The target is an HTH iclR-type domain-containing protein from Chloroflexota, and the binder is an antibody Fv. The site spans the target's N-terminal segment, nearby helices and a loop leading into an arginine-bearing helix.

Target sequence: MAFWHSKQEERELMDQLIRQNPGIRPAELARLLGVHRATVLRRLPSMEEAGYLYSEDERGGLYPFKRIR

Starting design: VH: EVQLVQSGAEVKKPGASVKVSCKASGYDFTSNHMHWVRQAPGQGLEWIGGINPALNIPKYRQKFQGRVTMTADTSTSTVYMELSSLRSEDTAVYYCARLVPSENPDSDVYKFDVWGQGTLVTVSS VL: DVQVTQSPSSLSASVGDRVTITCRSSQSLLDDEGDNWLSWYLHKPGKAPQLLIYEASTRESGVPDRFSGSGSGTDFTLTISSLQPEDFATYYCMQLKYGPLTFGQGTKVEIK

Predicted structure:
């Protein structure tokens, strides 16, 4: 994530991007954030631990928890 | 080849504003953050702030908050930094620099790999 | 703000000398994954800064082997194993872990 954000600010930005772009894939999220795809994948589990819950469609698209298919 | 080309030198009076441009070429402009650093005469390097051009989201060092505005124009691959209410202490060379992730994909670290040539801004009465 | 302090502020050296510059951070720059958020730059008057070392010890592509970085946490070292005429410049360390991003005050390396 950007080094000039707090951990909470990083979580809020990622959450905002997923909520604004339901079905966004980790690669596109990484492109918008300016990080490696691997960085996004490493951060998702810590977001769940902080209470940000997402579901995944069959293509790996990310949704807020209530959008499971 | 990645290049950052900045606008030319400026001379301003106290209280005026200056807008410096940084045109990027040789890479996908929206894939990386652009930051600004200045060096006043006889001083070291000072970070001013940066912008995520994909999201048009800037972040500024607090001492510049309220006086600096950073914007990105994706159609021209250009970042702008505008500094208002200029003082003599703002006399400096202003650099843009591209922030990229480490080449190790397992690392979250960043680097400033390419810098613009610098823009001298002189503030004098 | 995280302070980054270089030593020495200046030094005089001859071509062929081994030069060592130290950088100390007021906070640890080591992240949870074991990577250090410290870079070294070379800066000559009238030129853009040039990246030498990132992640404390990784040499940027195209930077000569005589430049090496070491250290972790709060204490870091840039070493030039055999100084060349083009190496007379000011060197800066920079921490990237904490906002605001901060540079050391610089180390000027002068001939003789």

Every structure and outcome here is computed, and none has been measured. Each step edits the reference, the best design so far, and edits carry forward only where stated. Numbering is sequential along each chain, and residues without a heavy-chain or light-chain label are the target's.

## Step 1: Heavy-chain 33 and 52

Heavy-chain H33Y replaces a histidine that touches Trp4 and hydrogen-bonds to the Leu33 backbone, while N52R replaces an asparagine bonded to the Leu32 backbone. The predicted effect is negative. No reliable pose emerges, so crowding by the larger side chains is only a guess.

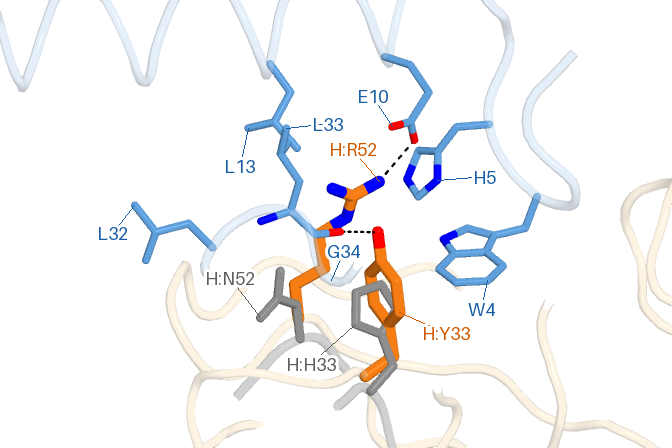
Heavy-chain H33Y and N52R near Trp4, Leu32 and Leu33, with old side chains gray, new ones orange and target residues blue. Dashes in these pictures mark polar contacts in a single prediction; some don't hold up in repeat predictions, and the text doesn't count them.

## Step 2: Heavy-chain 99, light-chain 33

Heavy-chain L99F enlarges a residue without steady contacts, and light-chain E33D shortens an acid paired with Arg42. The prediction is essentially unchanged. That salt bridge disappears, perhaps offset by new hydrogen bonds elsewhere to the Phe3 and Gly34 backbones.

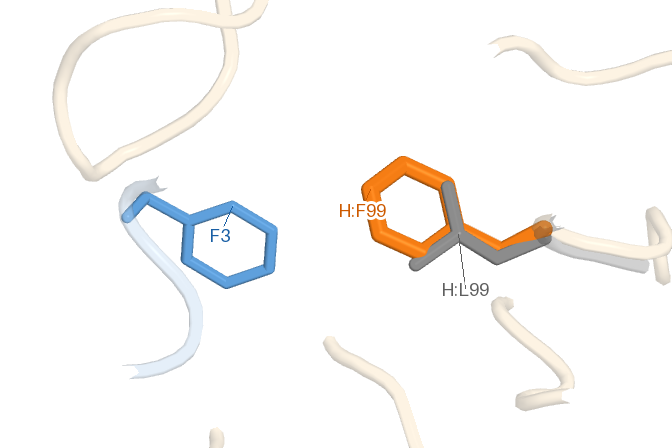
Heavy-chain L99F beside Phe3.

## Step 3: Two glancing contacts

Heavy-chain N104H alters a residue grazing His36, and light-chain W37M one grazing Met1 and Phe3. The modelled interaction holds level. Histidine still brushes His36 and methionine finds no steady partner, suggesting little was at stake.

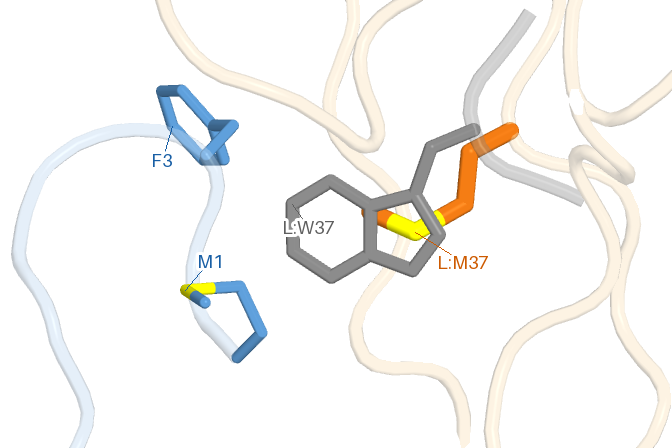
Light-chain W37M beside Met1 and Phe3.

## Step 4: A hydroxyl group

Heavy-chain Y110F removes the hydroxyl from a ring resting on Ala2. This brings a predicted gain and becomes the reference. The ring now lies against Val35, whose nonpolar side chain plausibly suits it.

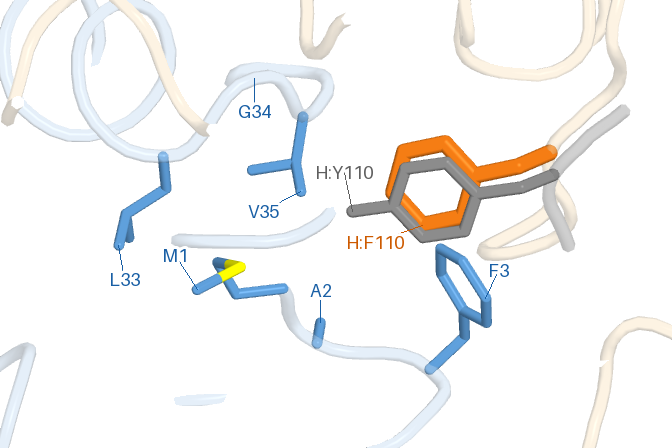
Heavy-chain Y110F near Ala2, Gly34 and Val35.

## Step 5: Rearranging acids

Heavy-chain A54G trims a contact with Leu32, N104D changes a residue skimming His36, and D108S removes an acid bonded to Thr39, Arg42 and Arg43. Light-chain T58N has no steady contact to disturb. Together they leave the prediction about even. Glycine leaves Leu32, but serine hydrogen-bonds to both arginines and light-chain Glu33 pairs with Arg42, possibly compensating.

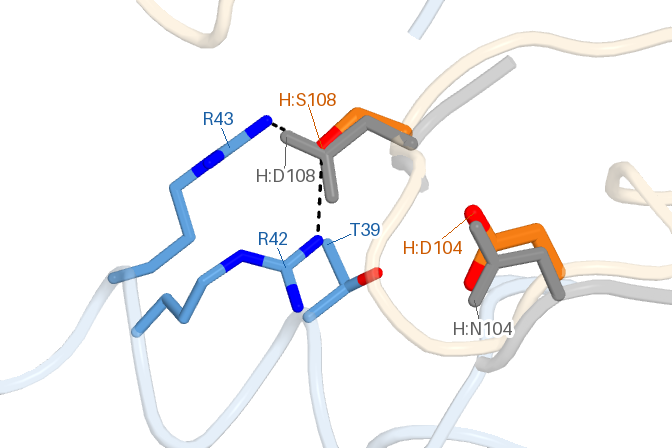
Heavy-chain D108S and N104D with Thr39, Arg42 and Arg43.

## Step 6: Two prolines

Heavy-chain P58K replaces a proline lacking steady contacts, and P105E one that touches His36 and makes a backbone hydrogen bond to Arg42. The variant outperforms the reference in silico and replaces it. Glutamate keeps both contacts, lysine grazes Trp4, and heavy-chain Ile57 now meets Leu13. Freer loops may settle better, though neither edit is isolated.

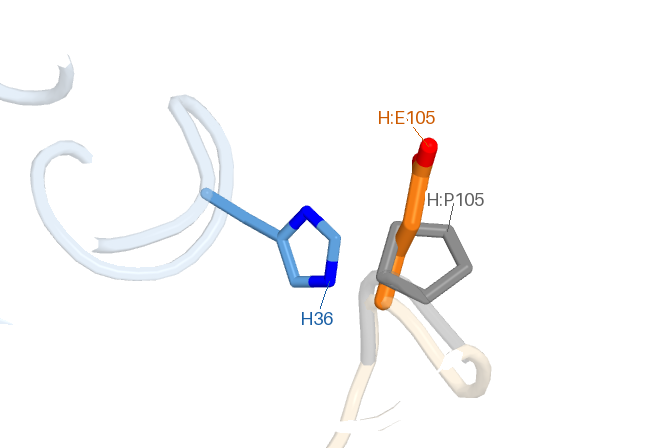
Heavy-chain P105E beside His36.

## Step 7: Acid to aromatic

Heavy-chain D108Y replaces the aspartate salt-bridged to Arg42 and Arg43. The modelled interaction gets much weaker. Tyrosine lies against both arginines and Thr39, but packing probably cannot make up for leaving their charges unbalanced.

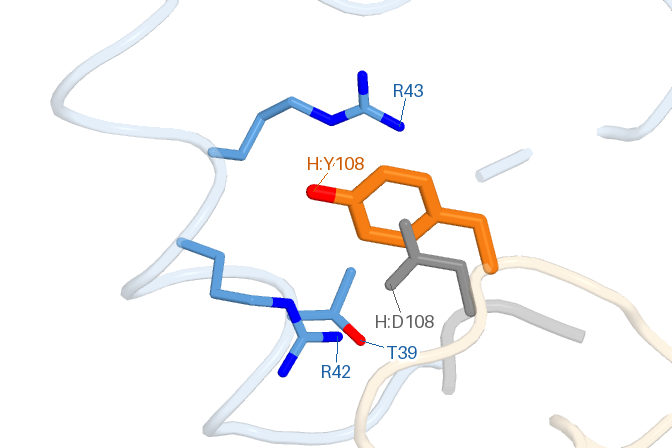
Heavy-chain D108Y with Thr39, Arg42 and Arg43.

## Step 8: Along CDR-H3

Heavy-chain S102F and E105Y change residues contacting His36, the latter also Arg42. On the same loop, D108E lengthens the acid facing the arginines and F110L replaces the ring on Val35. A large predicted loss follows. The complex cannot be placed confidently, so contacts offer no explanation.

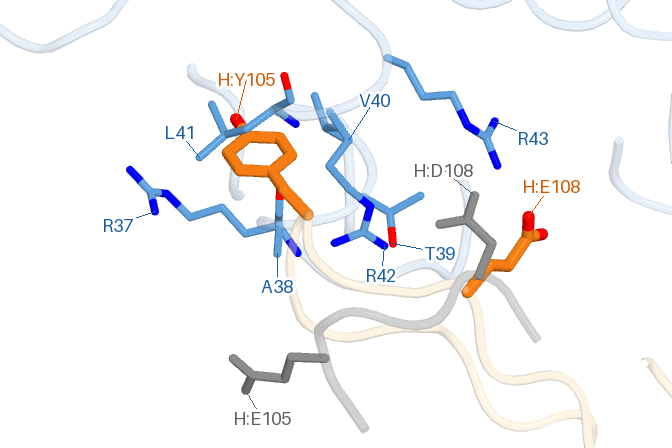
Heavy-chain E105Y and D108E, laid onto the reference's pose, near Thr39, Arg42 and Arg43.

## Step 9: Across three loops

Heavy-chain I57E, S102T and F110H change residues contacting Leu13, His36 and Val35 respectively, and light-chain K97L one brushing Ala2 and Phe3. The predicted effect is strongly positive, and all four enter the reference.

Glutamate both packs against and hydrogen-bonds to Trp4 and His5. Histidine meets Met1 and bonds to the Gly34 backbone, leucine pairs backbone to backbone with Phe3, and threonine keeps the His36 bond. Elsewhere, heavy-chain Leu99 reaches Met1 and light-chain Glu33 pairs with Arg43. A closer hold on the N-terminal segment is the likely reason, with no single edit isolated.

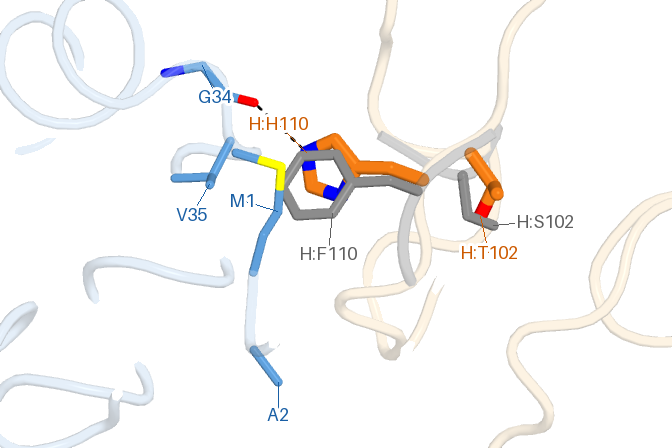
Heavy-chain F110H and S102T with Met1, Gly34 and Val35.

## Step 10: Leucine to valine

Heavy-chain L55V shortens a side chain nestled against Leu32. It underperforms in silico. Valine hardly reaches Leu32, so lost hydrophobic contact is the probable cause.

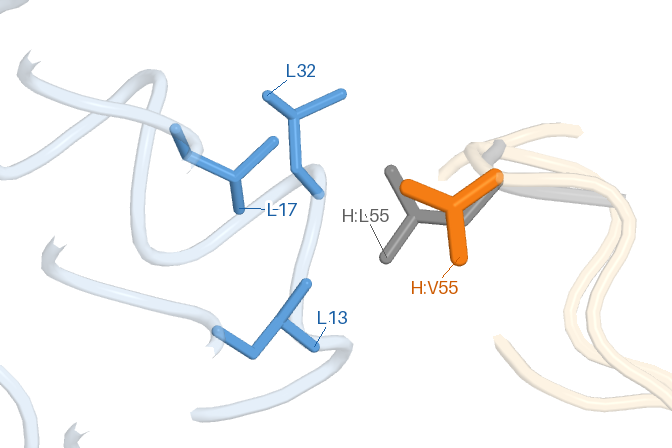
Heavy-chain L55V near Leu13, Leu17 and Leu32.

## Step 11: Nonpolar and aromatic edits

Heavy-chain E57I replaces the partner of Trp4 and His5, E105Y that of His36 and Arg42, and S107I a serine skimming His36, Thr39 and Arg42. Light-chain L96M alters a faint Phe3 contact. The result is a large predicted loss. Heavy-chain Ile57 touches Trp4 without hydrogen bonds, while the other edited positions change little in their contacts, making those missing bonds the leading suspect.

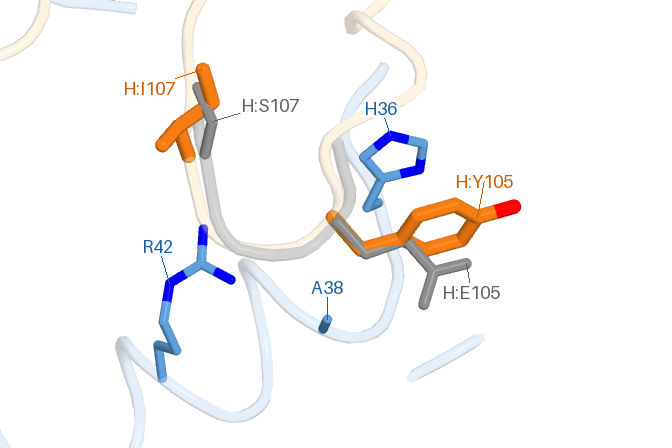
Heavy-chain E105Y and S107I near His36, Ala38 and Arg42.

## Step 12: Beside His36

Heavy-chain T102S and E105P restore starting residues at two positions contacting His36. The predicted effect is neutral. Backbone hydrogen bonds to His36 and Arg42 survive, which may explain why these side chains matter little here.

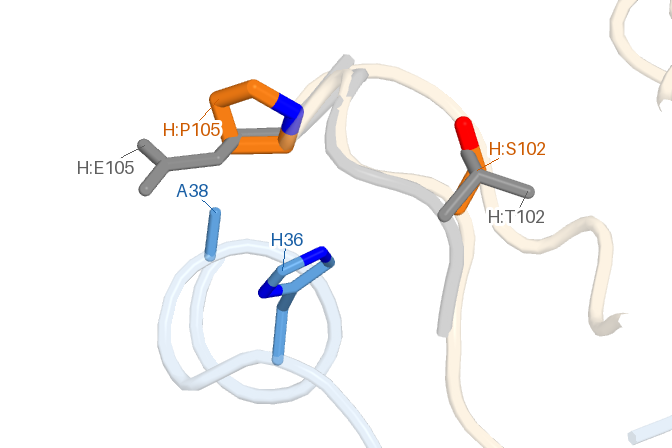
Heavy-chain E105P and T102S near His36 and Ala38.

## Step 13: Three acids and a leucine

Heavy-chain D106S removes an acid grazing Arg42, and D108S the one bonded to Thr39 and both arginines. Light-chain E33D shortens a partner of Arg43, and L101F enlarges a residue against Phe3. The modelled interaction gets weaker. Phenylalanine keeps the Phe3 contact and heavy-chain Ser108 hydrogen-bonds to the arginines, but salt bridges from both chains vanish. Unlike in step 5, the light chain probably cannot compensate.

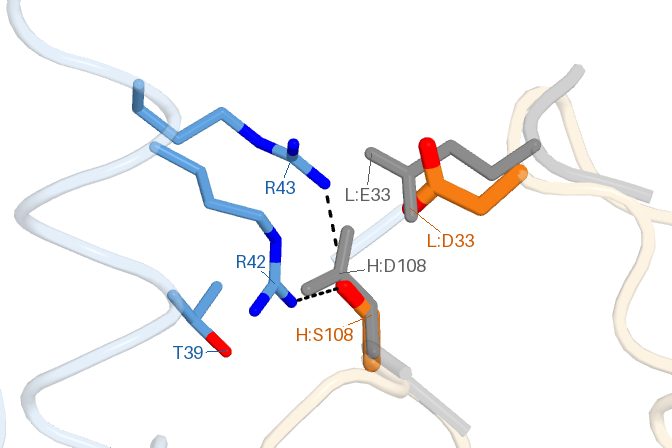
Heavy-chain D108S and light-chain E33D with Thr39, Arg42 and Arg43.

## Step 14: Histidine to tyrosine

Heavy-chain H110Y swaps the ring that touches Met1 and bonds to the Gly34 backbone. The predicted effect is negative. Tyrosine only brushes Leu33, Gly34 and Val35, and neighbouring Met1 contacts fall away, suggesting it is too long for this space.

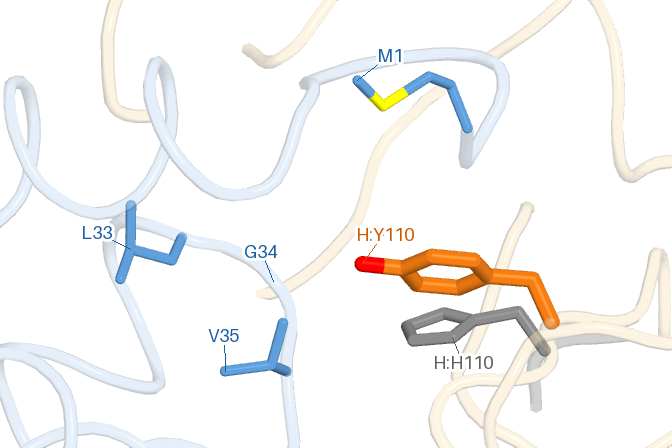
Heavy-chain H110Y near Met1, Gly34 and Val35.

## Step 15: Charge and loop shape

Heavy-chain E57R reverses the charge facing Trp4 and His5, alongside heavy-chain T102S, E103D and E105P, at positions touching or grazing His36. This variant underperforms badly in silico. Arginine lies on Leu13 instead, the new aspartate has no steady partner, and some Met1 packing is lost. Since T102S and E105P were neutral together, E57R seems the likeliest cause.

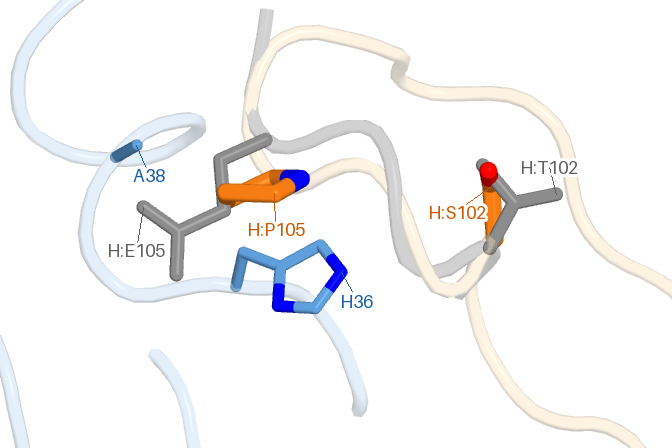
Heavy-chain E105P and T102S with His36 and Ala38.

## Step 16: Larger side chains

Heavy-chain L55F enlarges the leucine on Leu32, and S107T the serine skimming His36, Thr39 and Arg42. A predicted loss results. Phenylalanine reaches Leu13 as well as Leu32 and threonine keeps the same faint contacts, so the contacts do not explain it.

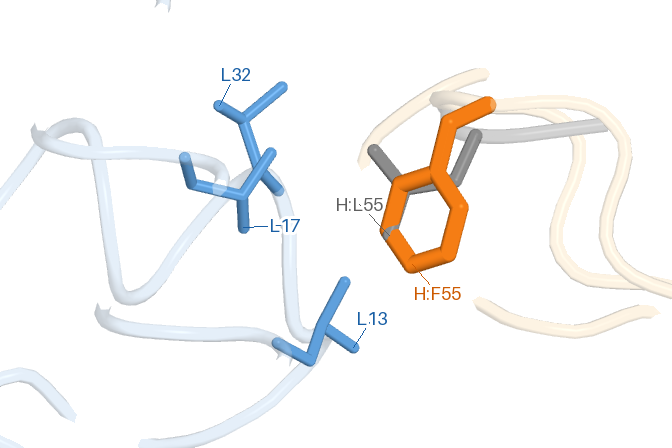
Heavy-chain L55F near Leu13, Leu17 and Leu32.

## Step 17: Lysine to tryptophan

Heavy-chain K59W replaces a lysine that lies along Trp4 and bonds to its backbone. The modelled interaction weakens. Tryptophan still touches Trp4, but that hydrogen bond goes, as does the one from heavy-chain Glu57 to Trp4. New packing nearby apparently cannot replace them.

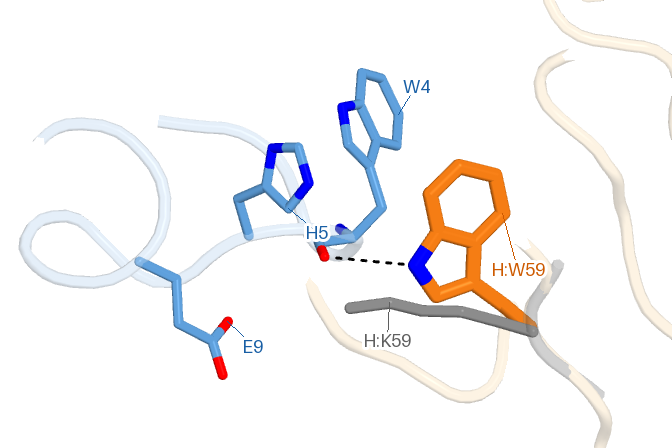
Heavy-chain K59W near Trp4, His5 and Glu9.

## Step 18: Two glutamates

Heavy-chain E57I removes the glutamate bonded to Trp4 and His5, and E103P one grazing His36. The pair underperforms in silico. Proline still grazes His36, while isoleucine shifts to Leu13, again pointing to the lost hydrogen bonds.

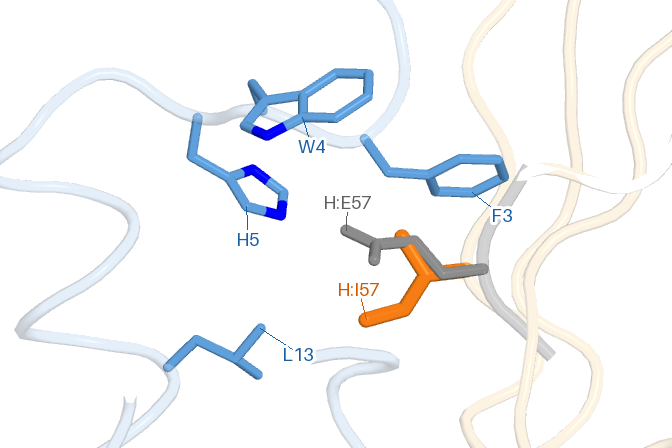
Heavy-chain E57I with Phe3, Trp4, His5 and Leu13.

## What the predictions favor

The best design comes from step 9 and far outperforms the start in silico, with a confidently modelled interface. It carries heavy-chain I57E, P58K, S102T, P105E and Y110H, plus light-chain K97L.

Final design: VH: EVQLVQSGAEVKKPGASVKVSCKASGYDFTSNHMHWVRQAPGQGLEWIGGINPALNEKKYRQKFQGRVTMTADTSTSTVYMELSSLRSEDTAVYYCARLVPTENEDSDVHKFDVWGQGTLVTVSS VL: DVQVTQSPSSLSASVGDRVTITCRSSQSLLDDEGDNWLSWYLHKPGKAPQLLIYEASTRESGVPDRFSGSGSGTDFTLTISSLQPEDFATYYCMQLLYGPLTFGQGTKVEIK

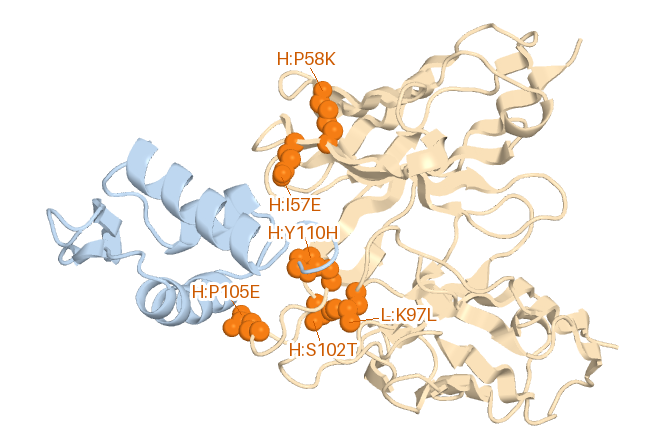
The final complex, target pale blue and binder pale orange, with side chains that differ from the start as orange spheres.

Around the target's N-terminal segment, the predictions favor side chains that both pack and hydrogen-bond: heavy-chain Glu57 for Trp4 and His5, heavy-chain Lys59 for Trp4, and compact heavy-chain His110 between Met1 and Gly34. Heavy-chain His33, heavy-chain His35 and light-chain Leu101 add packing on this segment.

At Leu32, they favor a medium hydrophobic residue, heavy-chain Leu55, beside the backbone bond from heavy-chain Asn52. Arg42 and Arg43 call for acids, supplied by heavy-chain Asp108 and light-chain Glu33. Heavy-chain positions 102 and 105 bond through their backbones and tolerate some variation.

The changes to avoid in these models are isoleucine or arginine at heavy-chain 57, tryptophan at heavy-chain 59, tyrosine at heavy-chain 108 or 110, resizing heavy-chain Leu55, and removing both chains' salt bridges to the arginines at once.